# Reading the interface of a minibinder, substitution by substitution

Our starting design was an 85-residue minibinder with no reliably predicted way of sitting on its target, a DUF7848 domain-containing protein from Streptomyces. Every structure and outcome here came from computation, and none from experiment.

Target sequence: MEIQITGIRKHVAECVTETAGKACGIRSSVWEAPTQLNHWIRAHAGETGHTKYKKHTEEPVSTSPKRAE

Starting binder: SSELEGMTFLGKSEHAEGYPDKDGNLAVIIKEDGKEEIIKGKATSEENAKEFKKKAKEKSKSETAAHDALTFYTMRLEQLKEQNS

Here is the predicted structure of the unmutated complex.
């Protein structure tokens, strides 16, 4: 079995900052470029002062049988 | 469209697309609920970035799309600062 990448990577940021025991929890839109996701993070941080984030990346793949000789 | 004439492509999110021109103008097209809204402004300062986001929120009624517009504005502002350094 071989693995093929079948689509473009997609990125989402999640603000995981807790302030006074209250979690922010906001998630970005889906971004296709990681540099654009980083700009989203910086914009949120500049607006809120929030400093802790997780990035989520999805990469679609499929499997296929090896070709006969 | 003709409203984007002379503009290039900055990027796109799930809800919005950004289009700058050479003079520091930015157009953001917001696509929400089957509706398109265009937000225009000049990328000049962090203070004006807040105004651009507010305008995007008023037109789109979407905090997510407004934040995407702010993101594109901030991208363009940083690009222009680097070109002028």
């Amino acid at each position: 079995m071989e693995i093929q990448i079948t689509g473009i990577r997609k990125h989402v940021a999640e603000c995981v900052t807790e302030t006074a025991g209250k979690a922010c929890g906001i998630r970005s839109s889906v971004w296709e470029a990681p540099t654009q996701l980083n700009h989203w993070i910086r914009a949120h941080a500049g607006e809120t002062g929030h400093t802790k984030y997780k990035k989520h990346t999805e990469e679609p793949v499929s499997t296929s049988p090896k070709r006969a000789e | 469209s003709s409203e984007l004439e002379g503009m290039t492509f900055l990027g796109k999110s799930e809800h919005a697309e950004g289009y700058p021109d050479k003079d520091g103008n930015l157009a953001v097209i917001i696509k929400e609920d089957g509706k398109e809204e265009i937000i225009k402004g000049k990328a000049t300062s962090e203070e004006n970035a807040k105004e651009f986001k507010k305008k995007a929120k008023e037109k789109s009624k979407s905090e997510t799309a407004a934040h995407d517009a702010l993101t594109f504005y901030t991208m363009r502002l940083e690009q222009l600062k680097e070109q002028n350094s």

Each mutant was built on, and compared with, the best design so far, which we will call the baseline.

## L10V/E14W

Predicted affinity for the target after L10V/E14W was reduced. The binder's Leu10, in the first strand, became smaller, and its Glu14, in a loop, became large and aromatic. Neither design settled into a dependable pose, so contacts could not explain the decline.

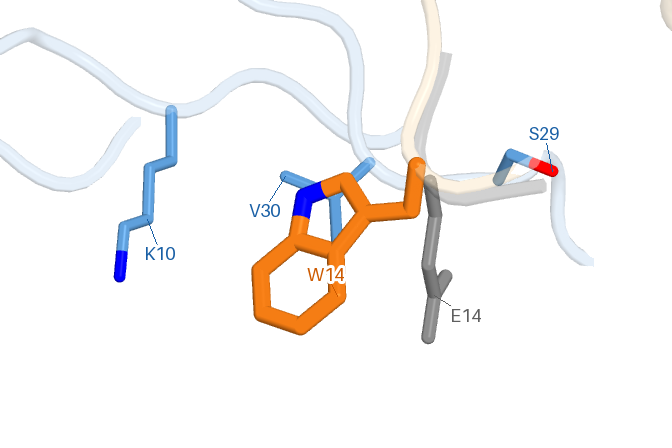
E14W near target Lys10, Ser29 and Val30, with the old side chain gray, the new one orange and target residues blue. Here and below, any dashes link polar atoms that lie close in one sampled model; a bond that most other predictions lack is treated as absent in the text.

## E82A

Introduced into the binder, E82A left modelled affinity about the same. It removed a negative charge late in the second helix, and the binder's placement stayed uncertain.

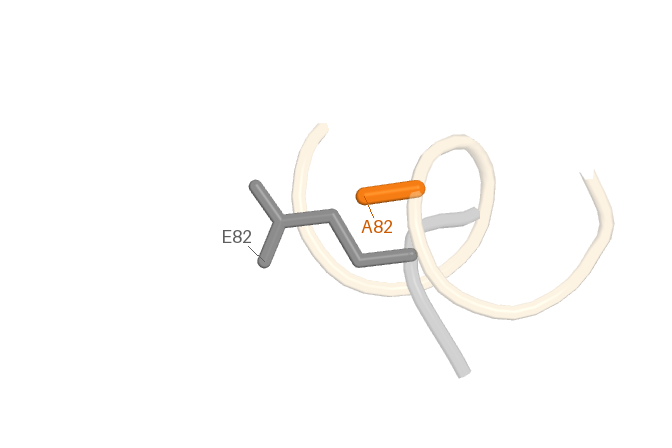
E82A, with no target residue near enough to draw.

## E14Y/H67K

Against this target, E14Y/H67K was predicted to be unfavorable. An aromatic ring in the binder's loop and a positive charge on its second helix still gave us no trustworthy pose to interpret.

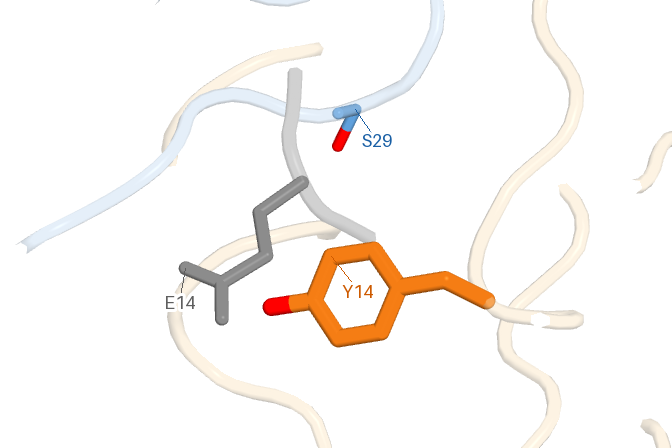
E14Y near target Ser29, with the old binder laid onto the new pose.

## K12S/E78D

Computed affinity after K12S/E78D was essentially unchanged. The binder's first strand lost a positive charge and an acid on its second helix was shortened, but the complex remained unresolved.

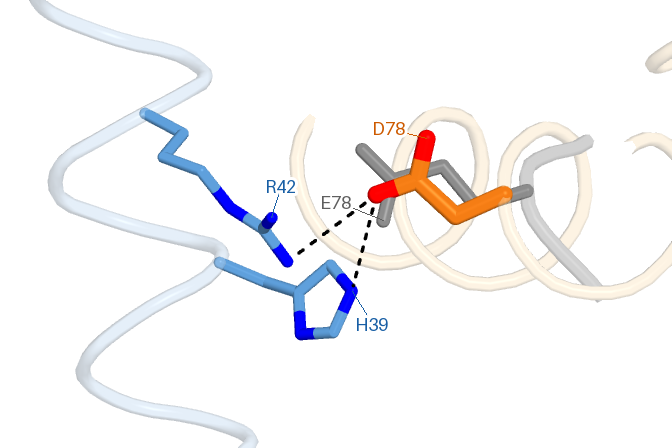
E78D near target His39 and Arg42.

## H67M/E78D

Introduced together, H67M/E78D greatly improved predicted affinity, and this mutant became the baseline. Now we had a credible pose, with the binder's second helix against a helical face of the target. Binder Met67 nestled against target Trp40, Ala43 and His44, while binder Asp78 rested on target His39.

Methionine is flexible and nonpolar, a plausible match for two rings and a methyl group. Since E78D had made little difference alongside K12S, H67M was the likelier cause, although it was never tested alone.

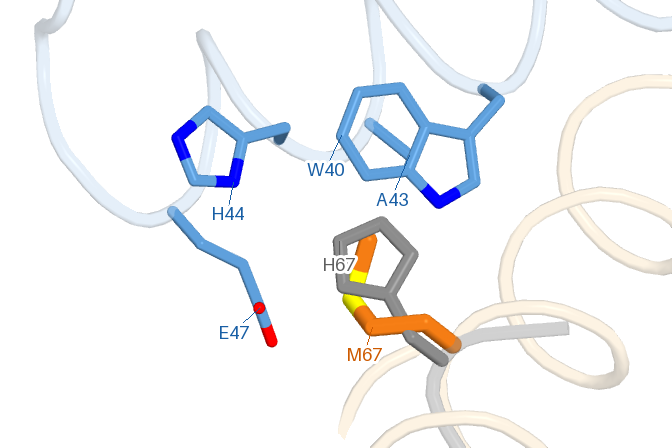
H67M near target Trp40, Ala43, His44 and Glu47.

## E14R/L70K

For binding, E14R/L70K was predicted to be strongly unfavorable. Binder Glu14 had leaned on target Val30 and made two hydrogen bonds to its backbone, one from its own backbone. Binder Leu70, on the second helix, had lain against target Ala43 and Glu47.

With positive charges at both positions, no reliable pose remained. We might have expected lysine to pair with the target's glutamate, but a nearby opposite charge does not guarantee a salt bridge. Either substitution could have been responsible.

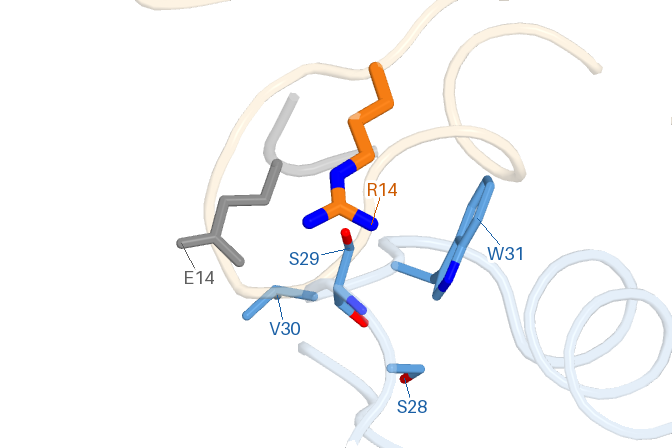
E14R near target Ser28, Ser29, Val30 and Trp31, with the mutant laid onto the earlier pose.

## L70Y

Modelled affinity after L70Y was sharply reduced. Binder Tyr70 touched target Ala43 and Glu47, just as leucine had. Elsewhere, binder Thr64 met target Ser29, and binder Glu63 no longer sat near the like charge of target Glu47. None of that looked harmful, so the contacts left this loss unexplained.

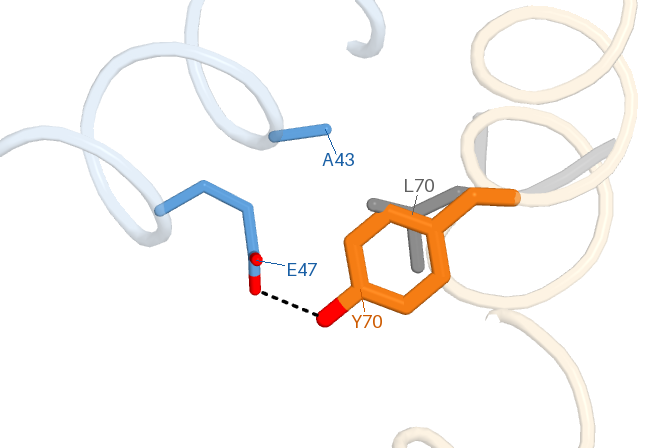
L70Y near target Ala43 and Glu47.

## S13N/L70H

Placed in the binder, S13N/L70H severely compromised predicted affinity. On the first strand, binder Asn13 kept serine's contact with target Trp31, while binder His70 reached target Ala43 but no longer Glu47. Binder Asp78 traded packing against target His39 for a hydrogen bond.

Binder Glu14 also lost both hydrogen bonds to target Val30. That loosening may have been the cost, though we could not assign it to either substitution.

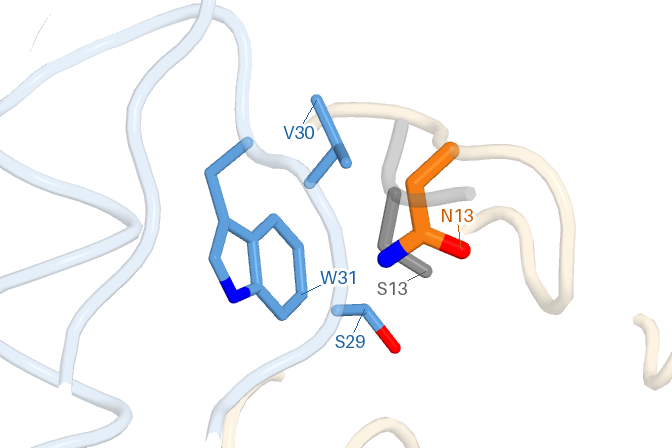
S13N near target Ser29, Val30 and Trp31.

## E14D

Toward the target, E14D was computed to be favorable, and it joined H67M/E78D in the baseline. Binder Asp14 kept glutamate's packing and both hydrogen bonds with target Val30. The gain appeared two residues away, where binder Lys12 now lay against target Glu32 and formed a hydrogen bond with it, backbone to backbone.

Aspartate carries the same charge on a side chain one carbon shorter, which perhaps let the two backbones align more closely.

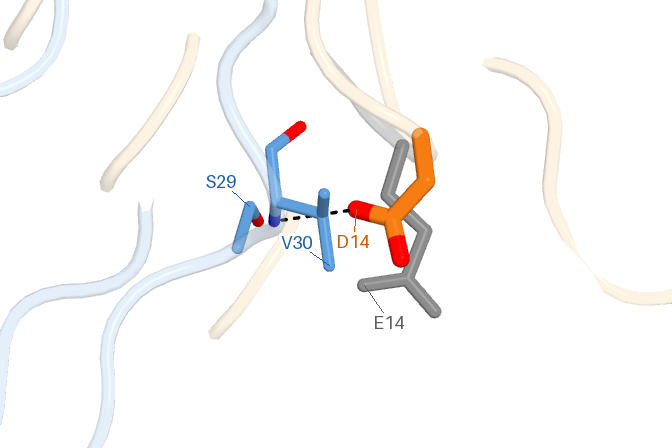
E14D near target Ser29 and Val30.

## L70Y in the presence of E14D

Predicted affinity after L70Y was, this time, about unchanged, and the baseline kept leucine. Again binder Tyr70 preserved the contacts with target Ala43 and Glu47, and again binder Glu63 ceased to crowd target Glu47. So one substitution fared very differently in backgrounds just one residue apart. Possibly the added backbone pairing made the interface more tolerant.

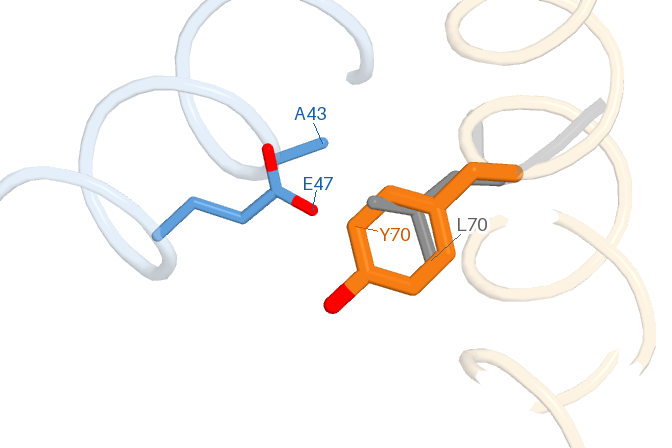
L70Y beside target Ala43 and Glu47.

## D68F

Introduced into the second helix, D68F gave a far lower modelled affinity. Binder Asp68 had hydrogen-bonded to target Ser29 while resting against Trp31. With phenylalanine, the pose became uncertain. A ring might seem a natural partner for tryptophan, but this one added bulk and could not make that hydrogen bond.

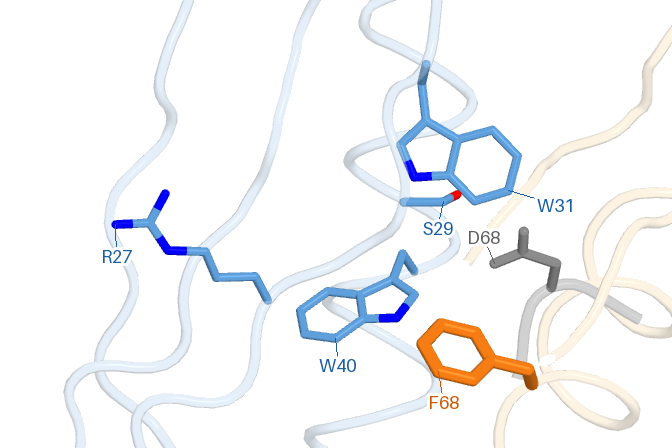
D68F near target Arg27, Ser29, Trp31 and Trp40.

## K12H/M67E

At this interface, K12H/M67E was predicted to be highly unfavorable. Binder Lys12 had made backbone hydrogen bonds to target Glu32 and Gln36, whereas histidine only grazed those residues and Trp31. Binder Glu67 touched target Trp40 and hydrogen-bonded to it, but gave up methionine's contacts with Ala43 and His44.

Separating binder Glu63 from target Glu47 did not compensate. Both the weaker strand pairing and a charge in a largely nonpolar patch may have contributed.

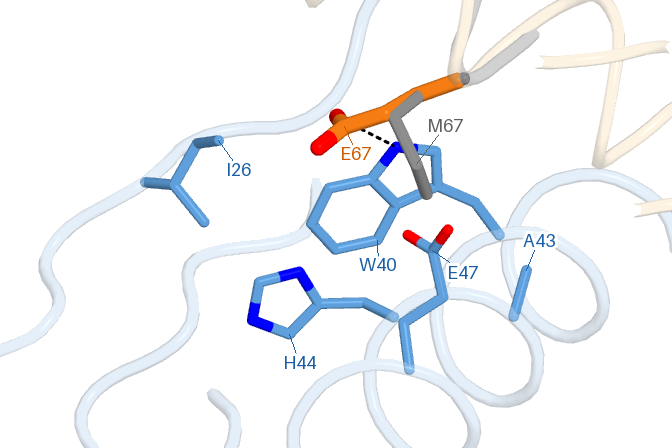
M67E near target Ile26, Trp40, Ala43, His44 and Glu47.

## G11H/S13K

Computed affinity after G11H/S13K fell steeply. Binder Gly11 had brushed target Gln36, and histidine there found no lasting partner. Binder Lys13 stayed against target Trp31 and added a hydrogen bond to the backbone of Val30.

On either side, however, the backbone pairings of binder Lys12 with target Glu32 and binder Asp14 with target Val30 disappeared. One new bond apparently could not repay that disturbance of the strand.

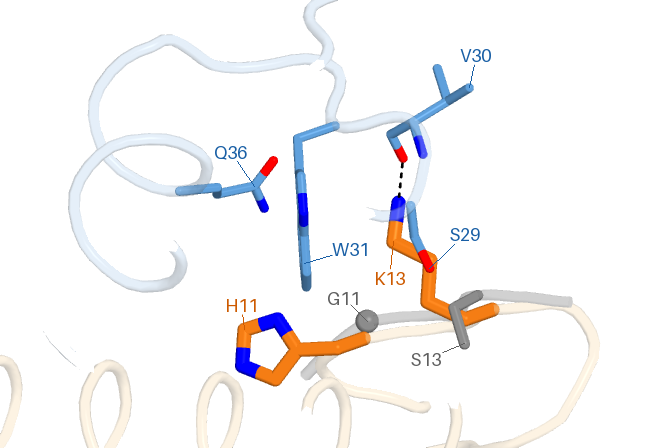
G11H/S13K near target Ser29, Val30, Trp31 and Gln36, with the old binder laid onto the new pose.

## D78L

Built into the binder, D78L roughly conserved predicted affinity and was not carried forward. Binder Asp78 had rested against target His39, which leucine only skimmed. This suggested that neither the charge nor that contact contributed much.

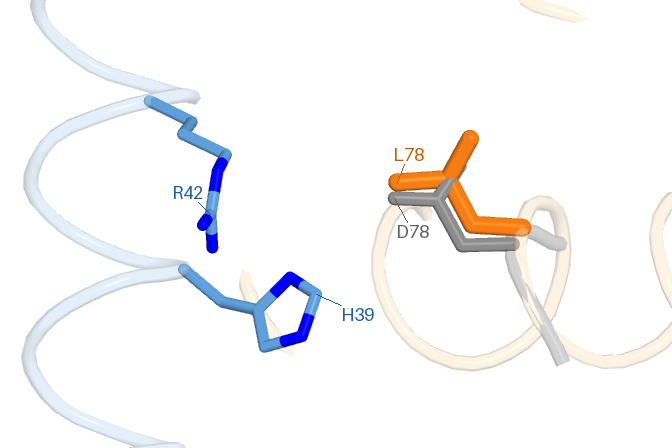
D78L near target His39 and Arg42.

## D68L

For modelled binding, D68L was very unfavorable. Leucine could not reproduce the hydrogen bond from binder Asp68 to target Ser29, beside Trp31, and no dependable pose survived. Leucine is much nearer to aspartate in size than phenylalanine is, so the two results together pointed to lost polarity more than added bulk.

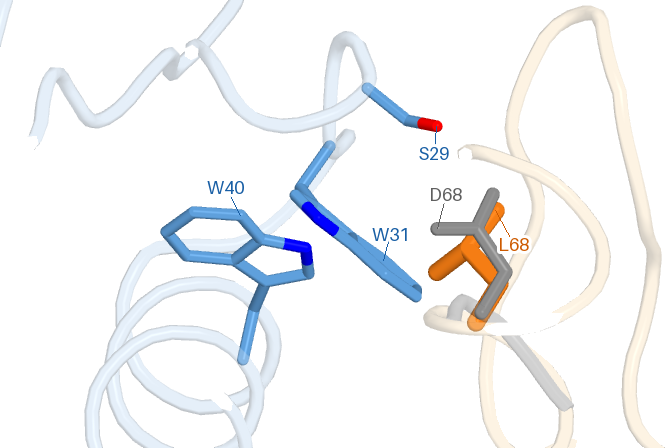
D68L near target Ser29, Trp31 and Trp40, with the mutant laid onto the earlier pose.

## K12T

Expected affinity after K12T was little changed, and the baseline stood. Binder Thr12 lost the hydrogen bond to target Gln36 but kept both the packing and the backbone pairing with Glu32. Threonine suits strands, and backbone placement seemed to matter more here than lysine's charge.

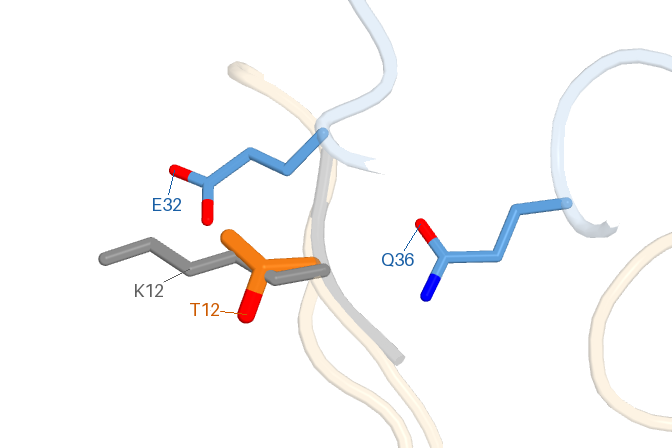
K12T near target Glu32 and Gln36.

## H15Q

Introduced into the binder's loop, H15Q left computed affinity much as it was, and it was not retained. Histidine and glutamine each made only glancing contact with target Ser29. A salt bridge appeared between binder Asp78 and target Arg42, without evident benefit.

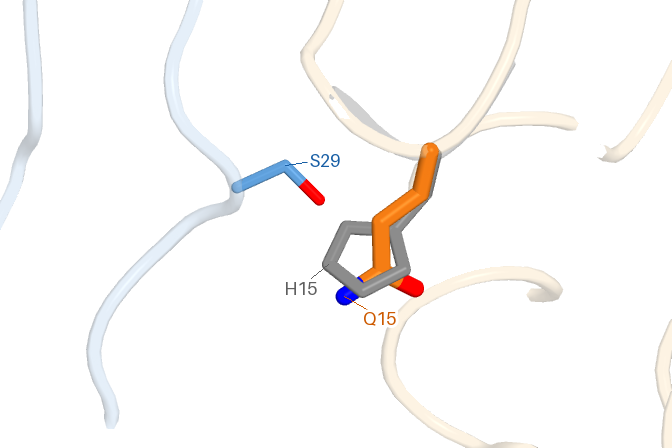
H15Q near target Ser29.

## The resulting design

The best design carried E14D/H67M/E78D. It had a confidently modelled interface and was predicted to bind far better than the starting design.

Final binder: SSELEGMTFLGKSDHAEGYPDKDGNLAVIIKEDGKEEIIKGKATSEENAKEFKKKAKEKSKSETAAMDALTFYTMRLDQLKEQNS

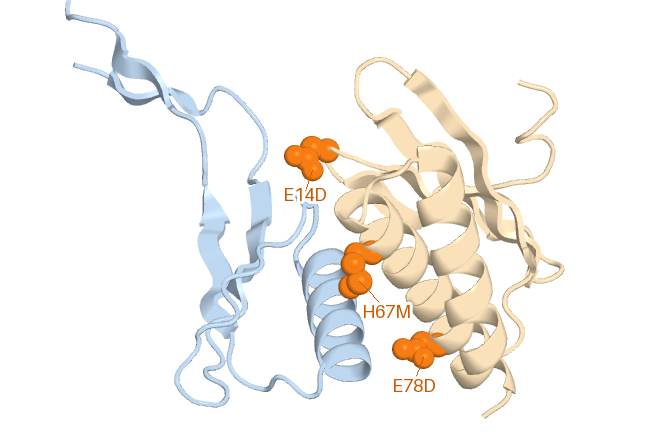
The whole final complex, with the target pale blue, the binder pale orange and the side chains changed by E14D/H67M/E78D as orange spheres.

So what did this target want? Along its loop from Val30 to Glu32, the predictions favored backbone pairing with binder positions 12 and 14. Lysine or threonine served at 12, and aspartate outperformed glutamate at 14. Small residues, binder Gly11 and Ser13, looked safest nearby, although larger ones were tested only in pairs.

On the binder's second helix, the predictions favored flexible, nonpolar Met67 against target Trp40, Ala43 and His44, and small, polar Asp68 toward target Ser29. Leucine was the safer choice at binder position 70, while position 78 was more forgiving. Binder Thr71, Phe72 and Met75 together covered target Trp31, Gln36, His39 and Trp40, and binder Lys53, on the first helix, formed a salt bridge with target Glu47, but these positions were never varied.

The predictions argued against hydrophobic replacements for binder Asp68 and, less certainly, against charges at binder positions 67 and 70. They also disfavored the mutants that broke backbone pairing with the target's loop, even when a new hydrogen bond formed elsewhere.